# Designing a minibinder against an ATPase-domain protein from Alteromonas

The target is a BadF/BadG/BcrA/BcrD-type ATPase domain-containing protein from Alteromonas.

Target sequence: MVKHEYIIGIDGGGSHCRAVLQSSDGKIVGEGVSGASNIMSDPQQALQSIVSACKAAIADANLSLSLSNVVVMAGLAGANIPKAKTYFLSLPMPFKRIHVMSDLHAACFGAHEGASGGLIICGTGSAATCHRDGTFKDIGGYGLSLGDNGSAAWLGLQAVKITLLTMDGVHQESALAKRVVEQLQARTASDVVTITSSYKPSHYGELAPLVTACHEAGCKTATEIIREGARYIHSIIITLNEYYRSFCKTAGDSSVMPVCVVGGLAQTYIPLLPNDIQQSLCAPKTNAQRGAIGYFLQVESAKR

Starting binder, 80 residues: MSSAENIPNMDFRQILARLSDADAAEFVRLYEESGLGTLSPDPRTFVVTDPVMVEVDPEDPDQVARMARMRELFEKADRA

Co-folded model of the target and the binder:
Amino acid sequence: MVKHEYIIGIDGGGSHCRAVLQSSDGKIVGEGVSGASNIMSDPQQALQSIVSACKAAIADANLSLSLSNVVVMAGLAGANIPKAKTYFLSLPMPFKRIHVMSDLHAACFGAHEGASGGLIICGTGSAATCHRDGTFKDIGGYGLSLGDNGSAAWLGLQAVKITLLTMDGVHQESALAKRVVEQLQARTASDVVTITSSYKPSHYGELAPLVTACHEAGCKTATEIIREGARYIHSIIITLNEYYRSFCKTAGDSSVMPVCVVGGLAQTYIPLLPNDIQQSLCAPKTNAQRGAIGYFLQVESAKR
Amino acid sequence: MSSAENIPNMDFRQILARLSDADAAEFVRLYEESGLGTLSPDPRTFVVTDPVMVEVDPEDPDQVARMARMRELFEKADRA
């Protein structure tokens, strides 16, 4: 029974891996941070990052624990992909045990402290889920080429696209297009294409502040891009509520899903949502690393 | 309850298609025995179940052997 074991919760993302060490009485006694831990992109690097974050959390707690005496509960970027999860779990593990779930599910479970509810993440990419009584339904998370609507990378991509249309004379001049040209140090449409030809989602995401700043300054072009993102977020909330109600075994369920909108663009989008939707929003109660621990403990409790 | 389009089930179909019939059947069995979920050996069928959280116990020698063998099959398919 895990009550008498040291437990580490992990939030393993594309840029950082975050660990919390929980004592047997449920208190967090140490924290650690390390580098990239997306198991789809680089499963060996992800494992190294998890090991490093675990060691940092143990050191922060001023303990002399071997990893072979630690149980890990990890919410990992890439774990929503069965192939990536399977390969990662096939690697030699230095832990007493490891449990893996997707980072999105861990974050949602943490945001509601195990209660039913939804989560929308608007960071570099975008993804959403809802949880009800142990069941999850995911929307989005398909990457920038096929989705990531409303994300920072998506905003940057729209900004580059509208800048090219402006340079061609198809779209009217705007403060946004001027700021994009300045940031890229581009003289021609060919320069824009060349500079952005090697862009990853993170590079597009670095352009998102131009869109939000121009929107705040009253640029109509930037505002239209932001509004398109907000319409997507609104549609996702509606769709998640439909799935949420469909999980209920009682016919005619009209309950409203408590939902968290998180990430760097949350403050930009939330004011643009209808008032009744805004009233259903809540702040996340805790984080993904604690959510991973909580999910495991709830599952273990249900086995009794 | 994700749809087949929301999970990259094509990855497993591509893996199984690169293996011999015997190796593919072995992969499916090991996958299920390891608690990773349920797959069909039929290349037209997608993942049937996908658990929210999967456990690995490195002190269980049978599970370690199953995981090591699945990694070998992944690598064999990648070389094919």

Everything said here about structure or binding is computed from modeled complexes, not measured at the bench, so each effect is a prediction.

## The 36 loop and the first strand

The first step makes one substitution, Leu36Thr. Leu36 sits in a binder loop and packs against Thr86 on a target helix. The change is computed to be unfavorable, so the starting design remains the parent. Thr36 has no reliably modeled position, so its contacts can't be read. A likely reason is that threonine, smaller and more polar, offers less greasy surface than leucine.

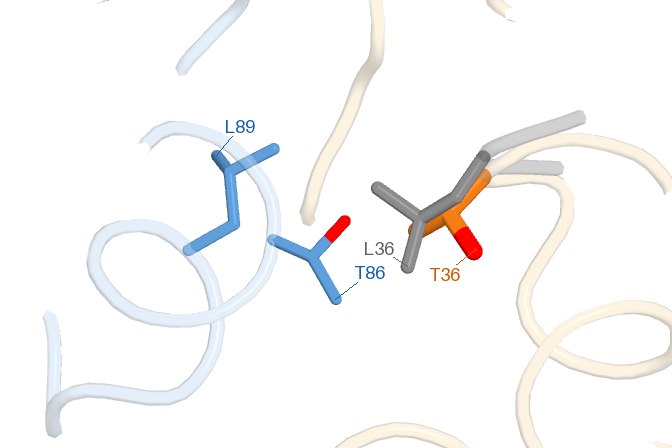
Leu36Thr, with the old side chain in gray, the new one in orange and target residues Thr86 and Leu89 in blue. Here and below, any dashes link polar atoms that lie close in one sampled model; some don't hold up in repeat predictions, and the text doesn't count them.

Next come two substitutions together, Ile15Ser and Glu55Gln. Ile15, on the binder's helix 2, rests on target Lys83. Glu55, on its first strand, packs on target Arg97 and His99 and forms a salt bridge with Arg97. The pair is computed to be roughly neutral, and the parent is kept. Ser15 now hydrogen-bonds to Lys83, while Gln55 keeps the packing but, having no charge, loses the salt bridge. Gain and loss may offset each other, though the pair can't be split.

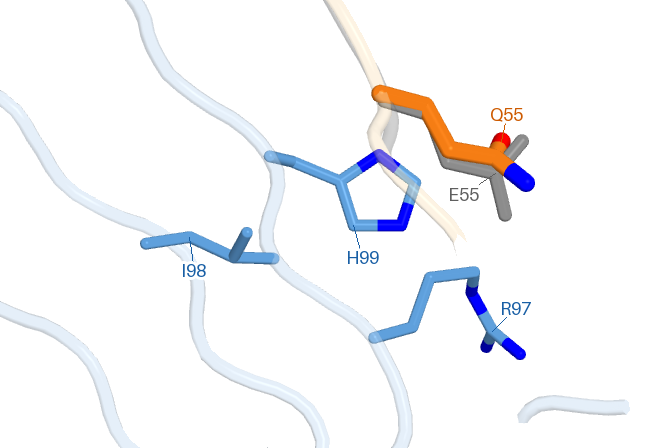
Glu55Gln, shown with target residues Arg97, Ile98 and His99.

## Helix 1, helix 3 and the strand

This step combines Pro8Lys with Glu59Thr. Pro8, on the binder's helix 1, packs on target Ile81; Glu59, in a loop, makes only marginal contact with target Ser68. The result is computed to be neither favorable nor unfavorable to any clear degree, and the parent stands. The side chain of Lys8 hydrogen-bonds to the backbone of target Ser41 and packs on that residue, while the backbone of Lys8 bonds to target Lys83. Thr59 just reaches target Lys96. The contacts don't explain why these additions bring no predicted gain.

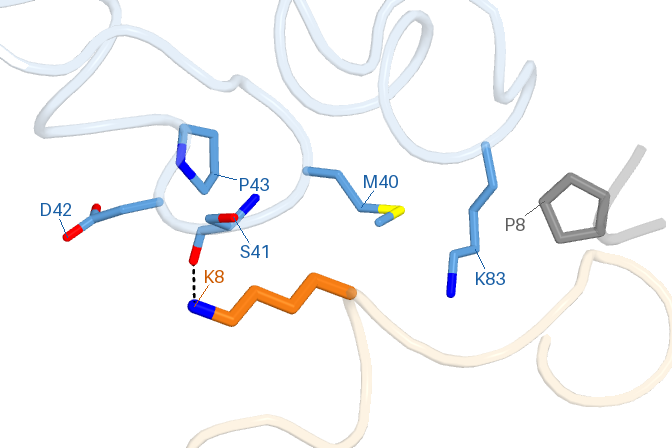
Pro8Lys, with the old binder laid onto the new pose and target residues Met40, Ser41, Asp42, Pro43 and Lys83.

Two histidines enter at once: Tyr31His and Glu55His. Tyr31, on the binder's helix 3, packs on target Thr86, and Glu55 has the Arg97 and His99 contacts already described. Together they are computed to be favorable, and this design becomes the parent. His31 still packs on Thr86 and adds a hydrogen bond to it. His55 keeps its packing but gives up the salt bridge, and on helix 4 Met67 loses target Leu89 and Arg71 loses target Tyr87. The new bond at Thr86 is a plausible source of the gain, but the step doesn't isolate it.

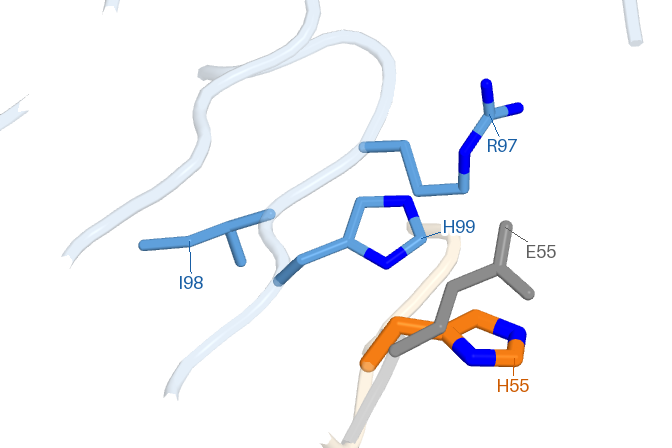
Glu55His, shown with target residues Arg97, Ile98 and His99.

## Helix 4 beside Ser90

Two charge-preserving substitutions are paired here, Asp50Glu and Arg71Lys. Asp50, in a binder loop, forms a salt bridge with target Lys85. Arg71, on helix 4, uses its side chain to hydrogen-bond to the backbone of target Ser90, and packs on Ser90 and Pro92. The pair is computed to be strongly unfavorable, and the parent is unchanged. Glu50 keeps the salt bridge and touches target Pro82, but the neighboring Pro51 loses its backbone hydrogen bond to Lys85. Lys71 packs on Ser90 and Leu91 without the hydrogen bond, while Met67 regains Leu89. The two lost hydrogen bonds may contribute; which substitution matters more is unknown.

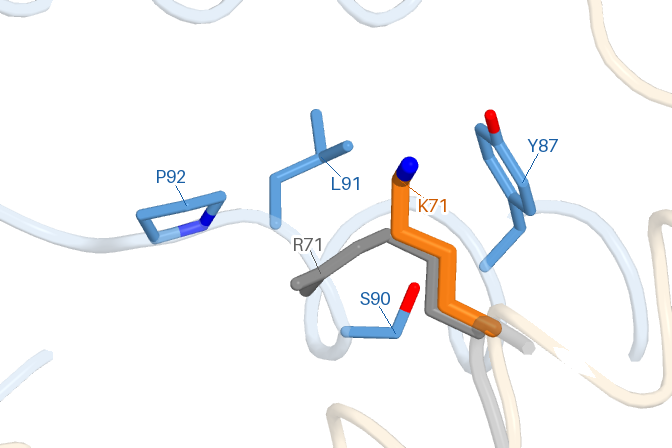
Arg71Lys, shown with target residues Tyr87, Ser90, Leu91 and Pro92.

Met67Tyr is tested alone. Met67 lies on the binder's helix 4 and packs on target Ser90. The substitution is computed to be strongly unfavorable, and the parent carries on as before. Tyr67 can't be placed with confidence, so there are no new contacts to interpret. The likeliest reading is that the bulky aromatic ring is too large for this spot.

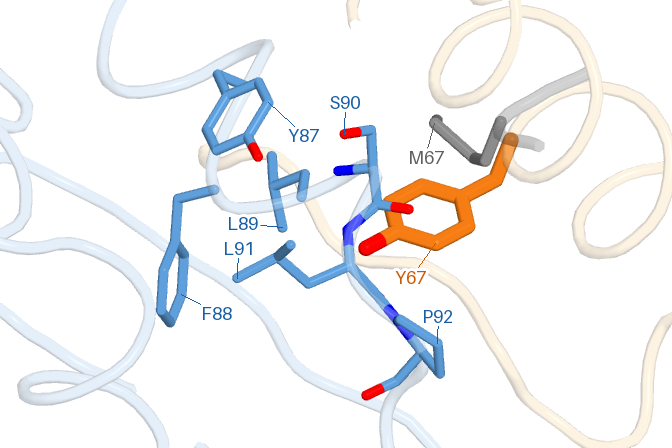
Met67Tyr, with the variant laid onto the earlier design's pose and target residues Tyr87, Phe88, Leu89, Ser90, Leu91 and Pro92.

## The Met53 loop and the strand's far end

The next pair is Glu5Leu and Met53Gln. Glu5, on the binder's helix 1, sits near target Asp42, which carries the same negative charge. Met53, in a loop, packs on target His99, Met101, Tyr295 and Phe296. The combination is computed to be unfavorable, and the parent holds. Leu5 does pack on target Tyr87, and Phe12 picks up Thr86. Gln53 gains a hydrogen bond to His99 but keeps packing only on His99 and Tyr295. A polar side chain probably suits this largely greasy site less well, though the two changes aren't separated.

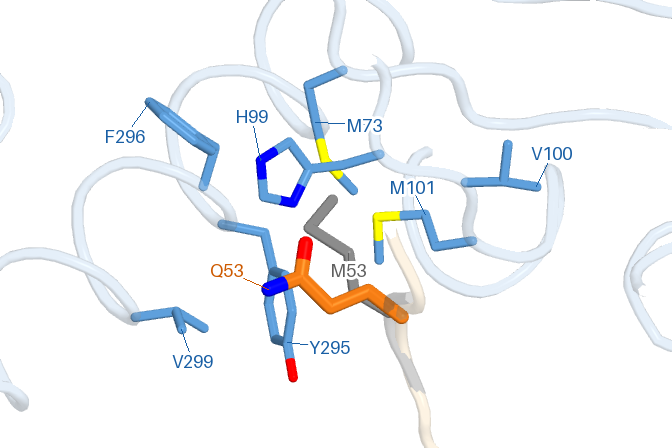
Met53Gln, shown with target residues Met73, His99, Val100, Met101, Tyr295, Phe296 and Val299.

His55Glu, which restores the starting residue, is joined by Pro58Phe. His55 packs on target Arg97 and His99; Pro58, in the loop after the strand, packs on target Met93. The pair is computed to be strongly favorable and becomes the parent. Glu55 forms salt bridges with Arg97 and Arg304. Phe58 packs on Met93, Phe95, Lys96, Arg97 and Ile98, and its backbone pairs with that of Lys96. Elsewhere, Phe12 gains Thr86, Met53 gains Glu300 and Glu59 gains Lys96. Restored charge pairing and a broad aromatic surface both fit the gain, and their shares can't be told apart.

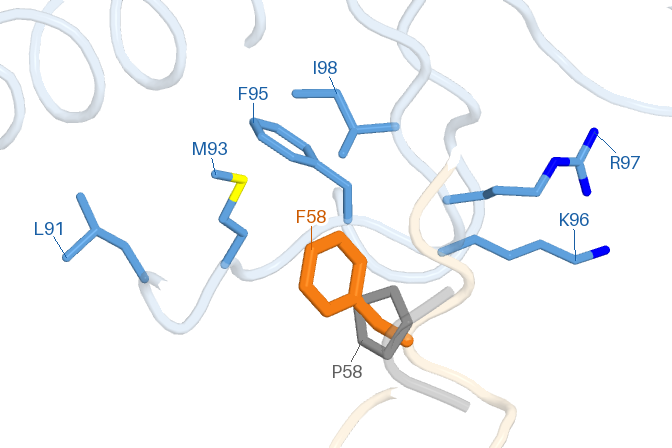
Pro58Phe, shown with target residues Leu91, Met93, Phe95, Lys96, Arg97 and Ile98.

## Helix 4 and helix 1

Met67Ala trims the helix 4 side chain, which in this parent packs on target Leu89 and Ser90. The substitution is computed to be about neutral, and the parent stays in place. Ala67 keeps Ser90 but loses Leu89, while the backbone of Asn9 gains a hydrogen bond to target Lys83. The extra length of methionine seems to contribute little here.

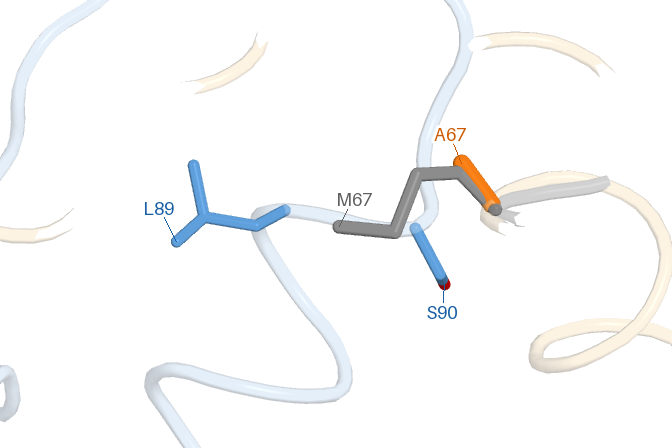
Met67Ala, shown with target residues Leu89 and Ser90.

Pro8Leu returns to helix 1. In this parent Pro8 packs on target Pro43, and its backbone hydrogen-bonds to Lys83. The change is computed to be favorable, and the design is carried forward as the parent. Leu8 keeps that backbone bond and packs on Met40, Pro43, Lys83, Ala84 and Tyr87. As a single substitution, it can take the predicted credit itself, probably through its larger hydrophobic surface.

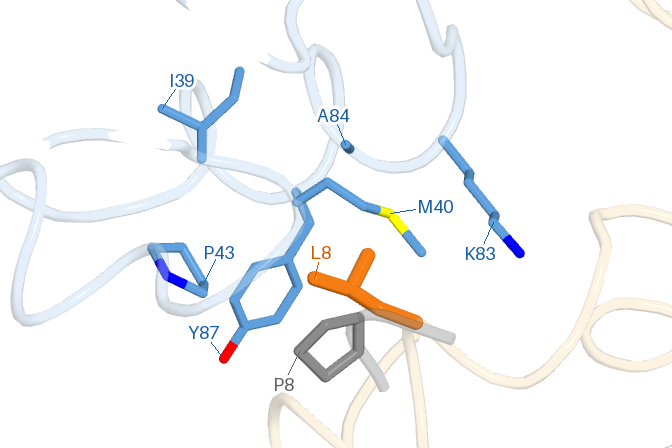
Pro8Leu, shown with target residues Ile39, Met40, Pro43, Lys83, Ala84 and Tyr87.

## From Lys85 to the strand's center

Asp50Phe and Phe74Tyr are made together. Asp50 forms the salt bridge with target Lys85, and Phe74, on helix 4, packs on target Thr86 and Tyr87. The pair is computed to be unfavorable, leaving the parent as it was. Phe50 packs on Pro82 and Thr86 but can't replace the lost charge pairing, a likely cost. Tyr74 hydrogen-bonds to Thr86 and still packs on Tyr87, and its own effect stays hidden.

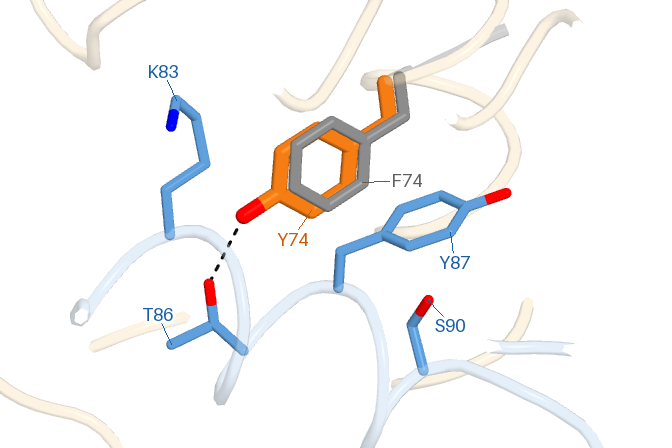
Phe74Tyr, shown with target residues Lys83, Thr86, Tyr87 and Ser90.

Then Phe27Leu is combined with Val56Trp. Phe27, on helix 3, only grazes target Thr86. Val56, on the strand, packs on target Leu89, and its backbone pairs with that of Ile98. This combination is computed to be strongly unfavorable, and the parent is retained. Leu27 has no lasting target contact, and Leu8 loses Tyr87. Trp56 keeps both of valine's interactions and adds a side-chain hydrogen bond to the backbone of Leu89, so the contacts don't account for the size of the drop. Tryptophan's bulk may be a strain.

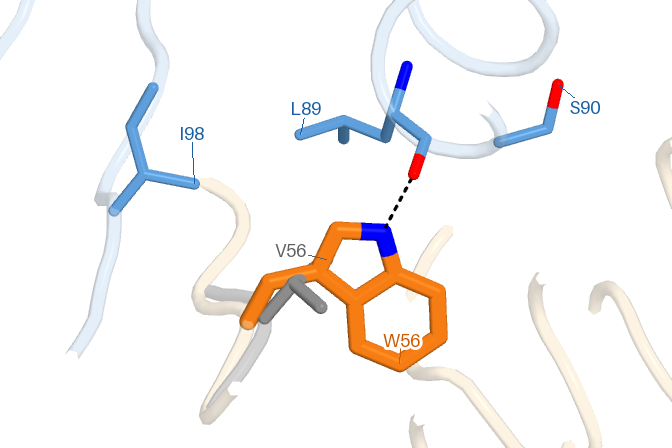
Val56Trp, shown with target residues Leu89, Ser90 and Ile98.

## Supporting loops, helix 4 and Thr86

Val47Leu and Met67Ser are tried as a pair. Val47, in a loop, packs on target Pro82, and Met67 packs on Ser90. The outcome is computed to be close to neutral, with no change of parent. Leu47 still packs on Pro82. Ser67 still packs on Ser90, and its side chain hydrogen-bonds to the backbone of Leu89. That bond may make up for the smaller greasy surface.

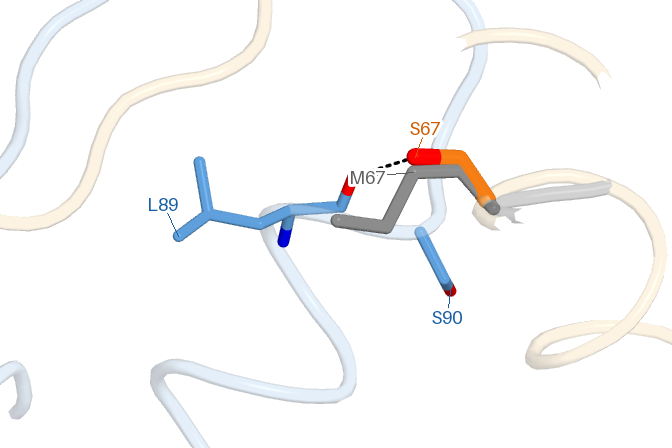
Met67Ser, shown with target residues Leu89 and Ser90.

Pro51Ala changes a loop residue whose backbone hydrogen-bonds to target Lys85. It too is computed to be roughly neutral, and the parent is kept. Ala51 makes the same backbone bond, which doesn't depend on the side chain. Leu36 also gains Lys85, and Val48 gains Pro82, without a clear predicted benefit.

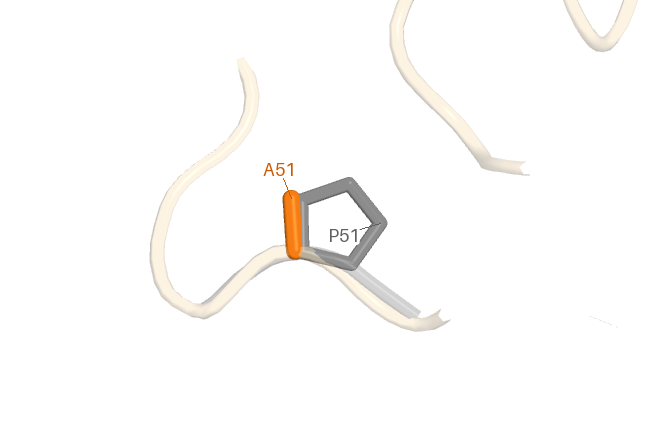
Pro51Ala, where no target residue is close enough to be drawn.

His31Ser tests helix 3 by itself. His31 packs on target Thr86 and hydrogen-bonds to it. The substitution is computed to be unfavorable, and the parent remains. Ser31 makes no steady contact with the target, and Arg71 loses Ser90, although Val48 and Asp50 both gain Pro82. The smaller side chain probably leaves Thr86 without a partner here.

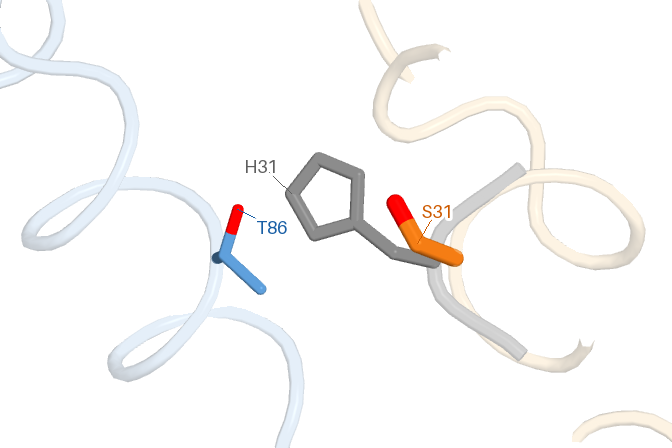
His31Ser, shown with target residue Thr86.

The best design overall is therefore the parent carrying Pro8Leu, Tyr31His and Pro58Phe, computed to be strongly favorable relative to the start.

Final binder: MSSAENILNMDFRQILARLSDADAAEFVRLHEESGLGTLSPDPRTFVVTDPVMVEVDFEDPDQVARMARMRELFEKADRA

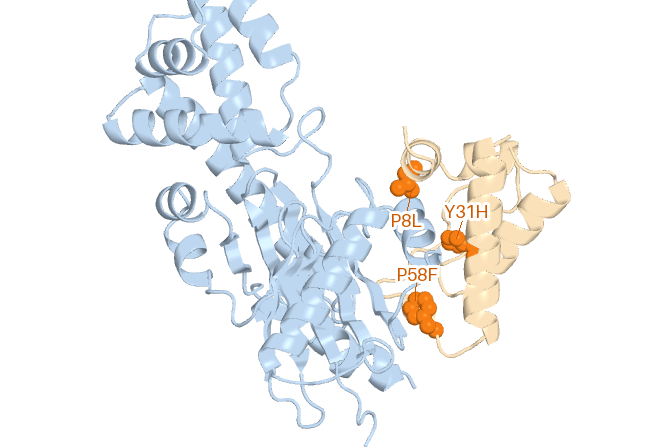
The whole final complex, with the target in pale blue, the binder in pale orange and the side chains that differ from the start as orange spheres.

## What this target wants from a binder

The predictions favor greasy side chains where the target offers greasy surface. Leucine suits position 8, beside Pro43 and Tyr87, and position 36, against Thr86. Methionine looks preferable to glutamine at 53, and phenylalanine looks well suited to 58, near Met93 and Phe95, though both were tested only in pairs.

Position 31 favors histidine over serine at Thr86; its edge over tyrosine is less certain. Acids at 50 and 55 match Lys85 and Arg97, but the evidence at 55 is mixed, since glutamine and histidine also appeared in pairs that did no predicted harm. Keeping Arg71 is prudent, not proven.

Position 67 tolerates methionine, alanine or serine, but tyrosine is best avoided. Tryptophan at 56 also looks risky, with the caveat that it was tested alongside another change. At 51, proline and alanine serve about equally, since the backbone makes the contact.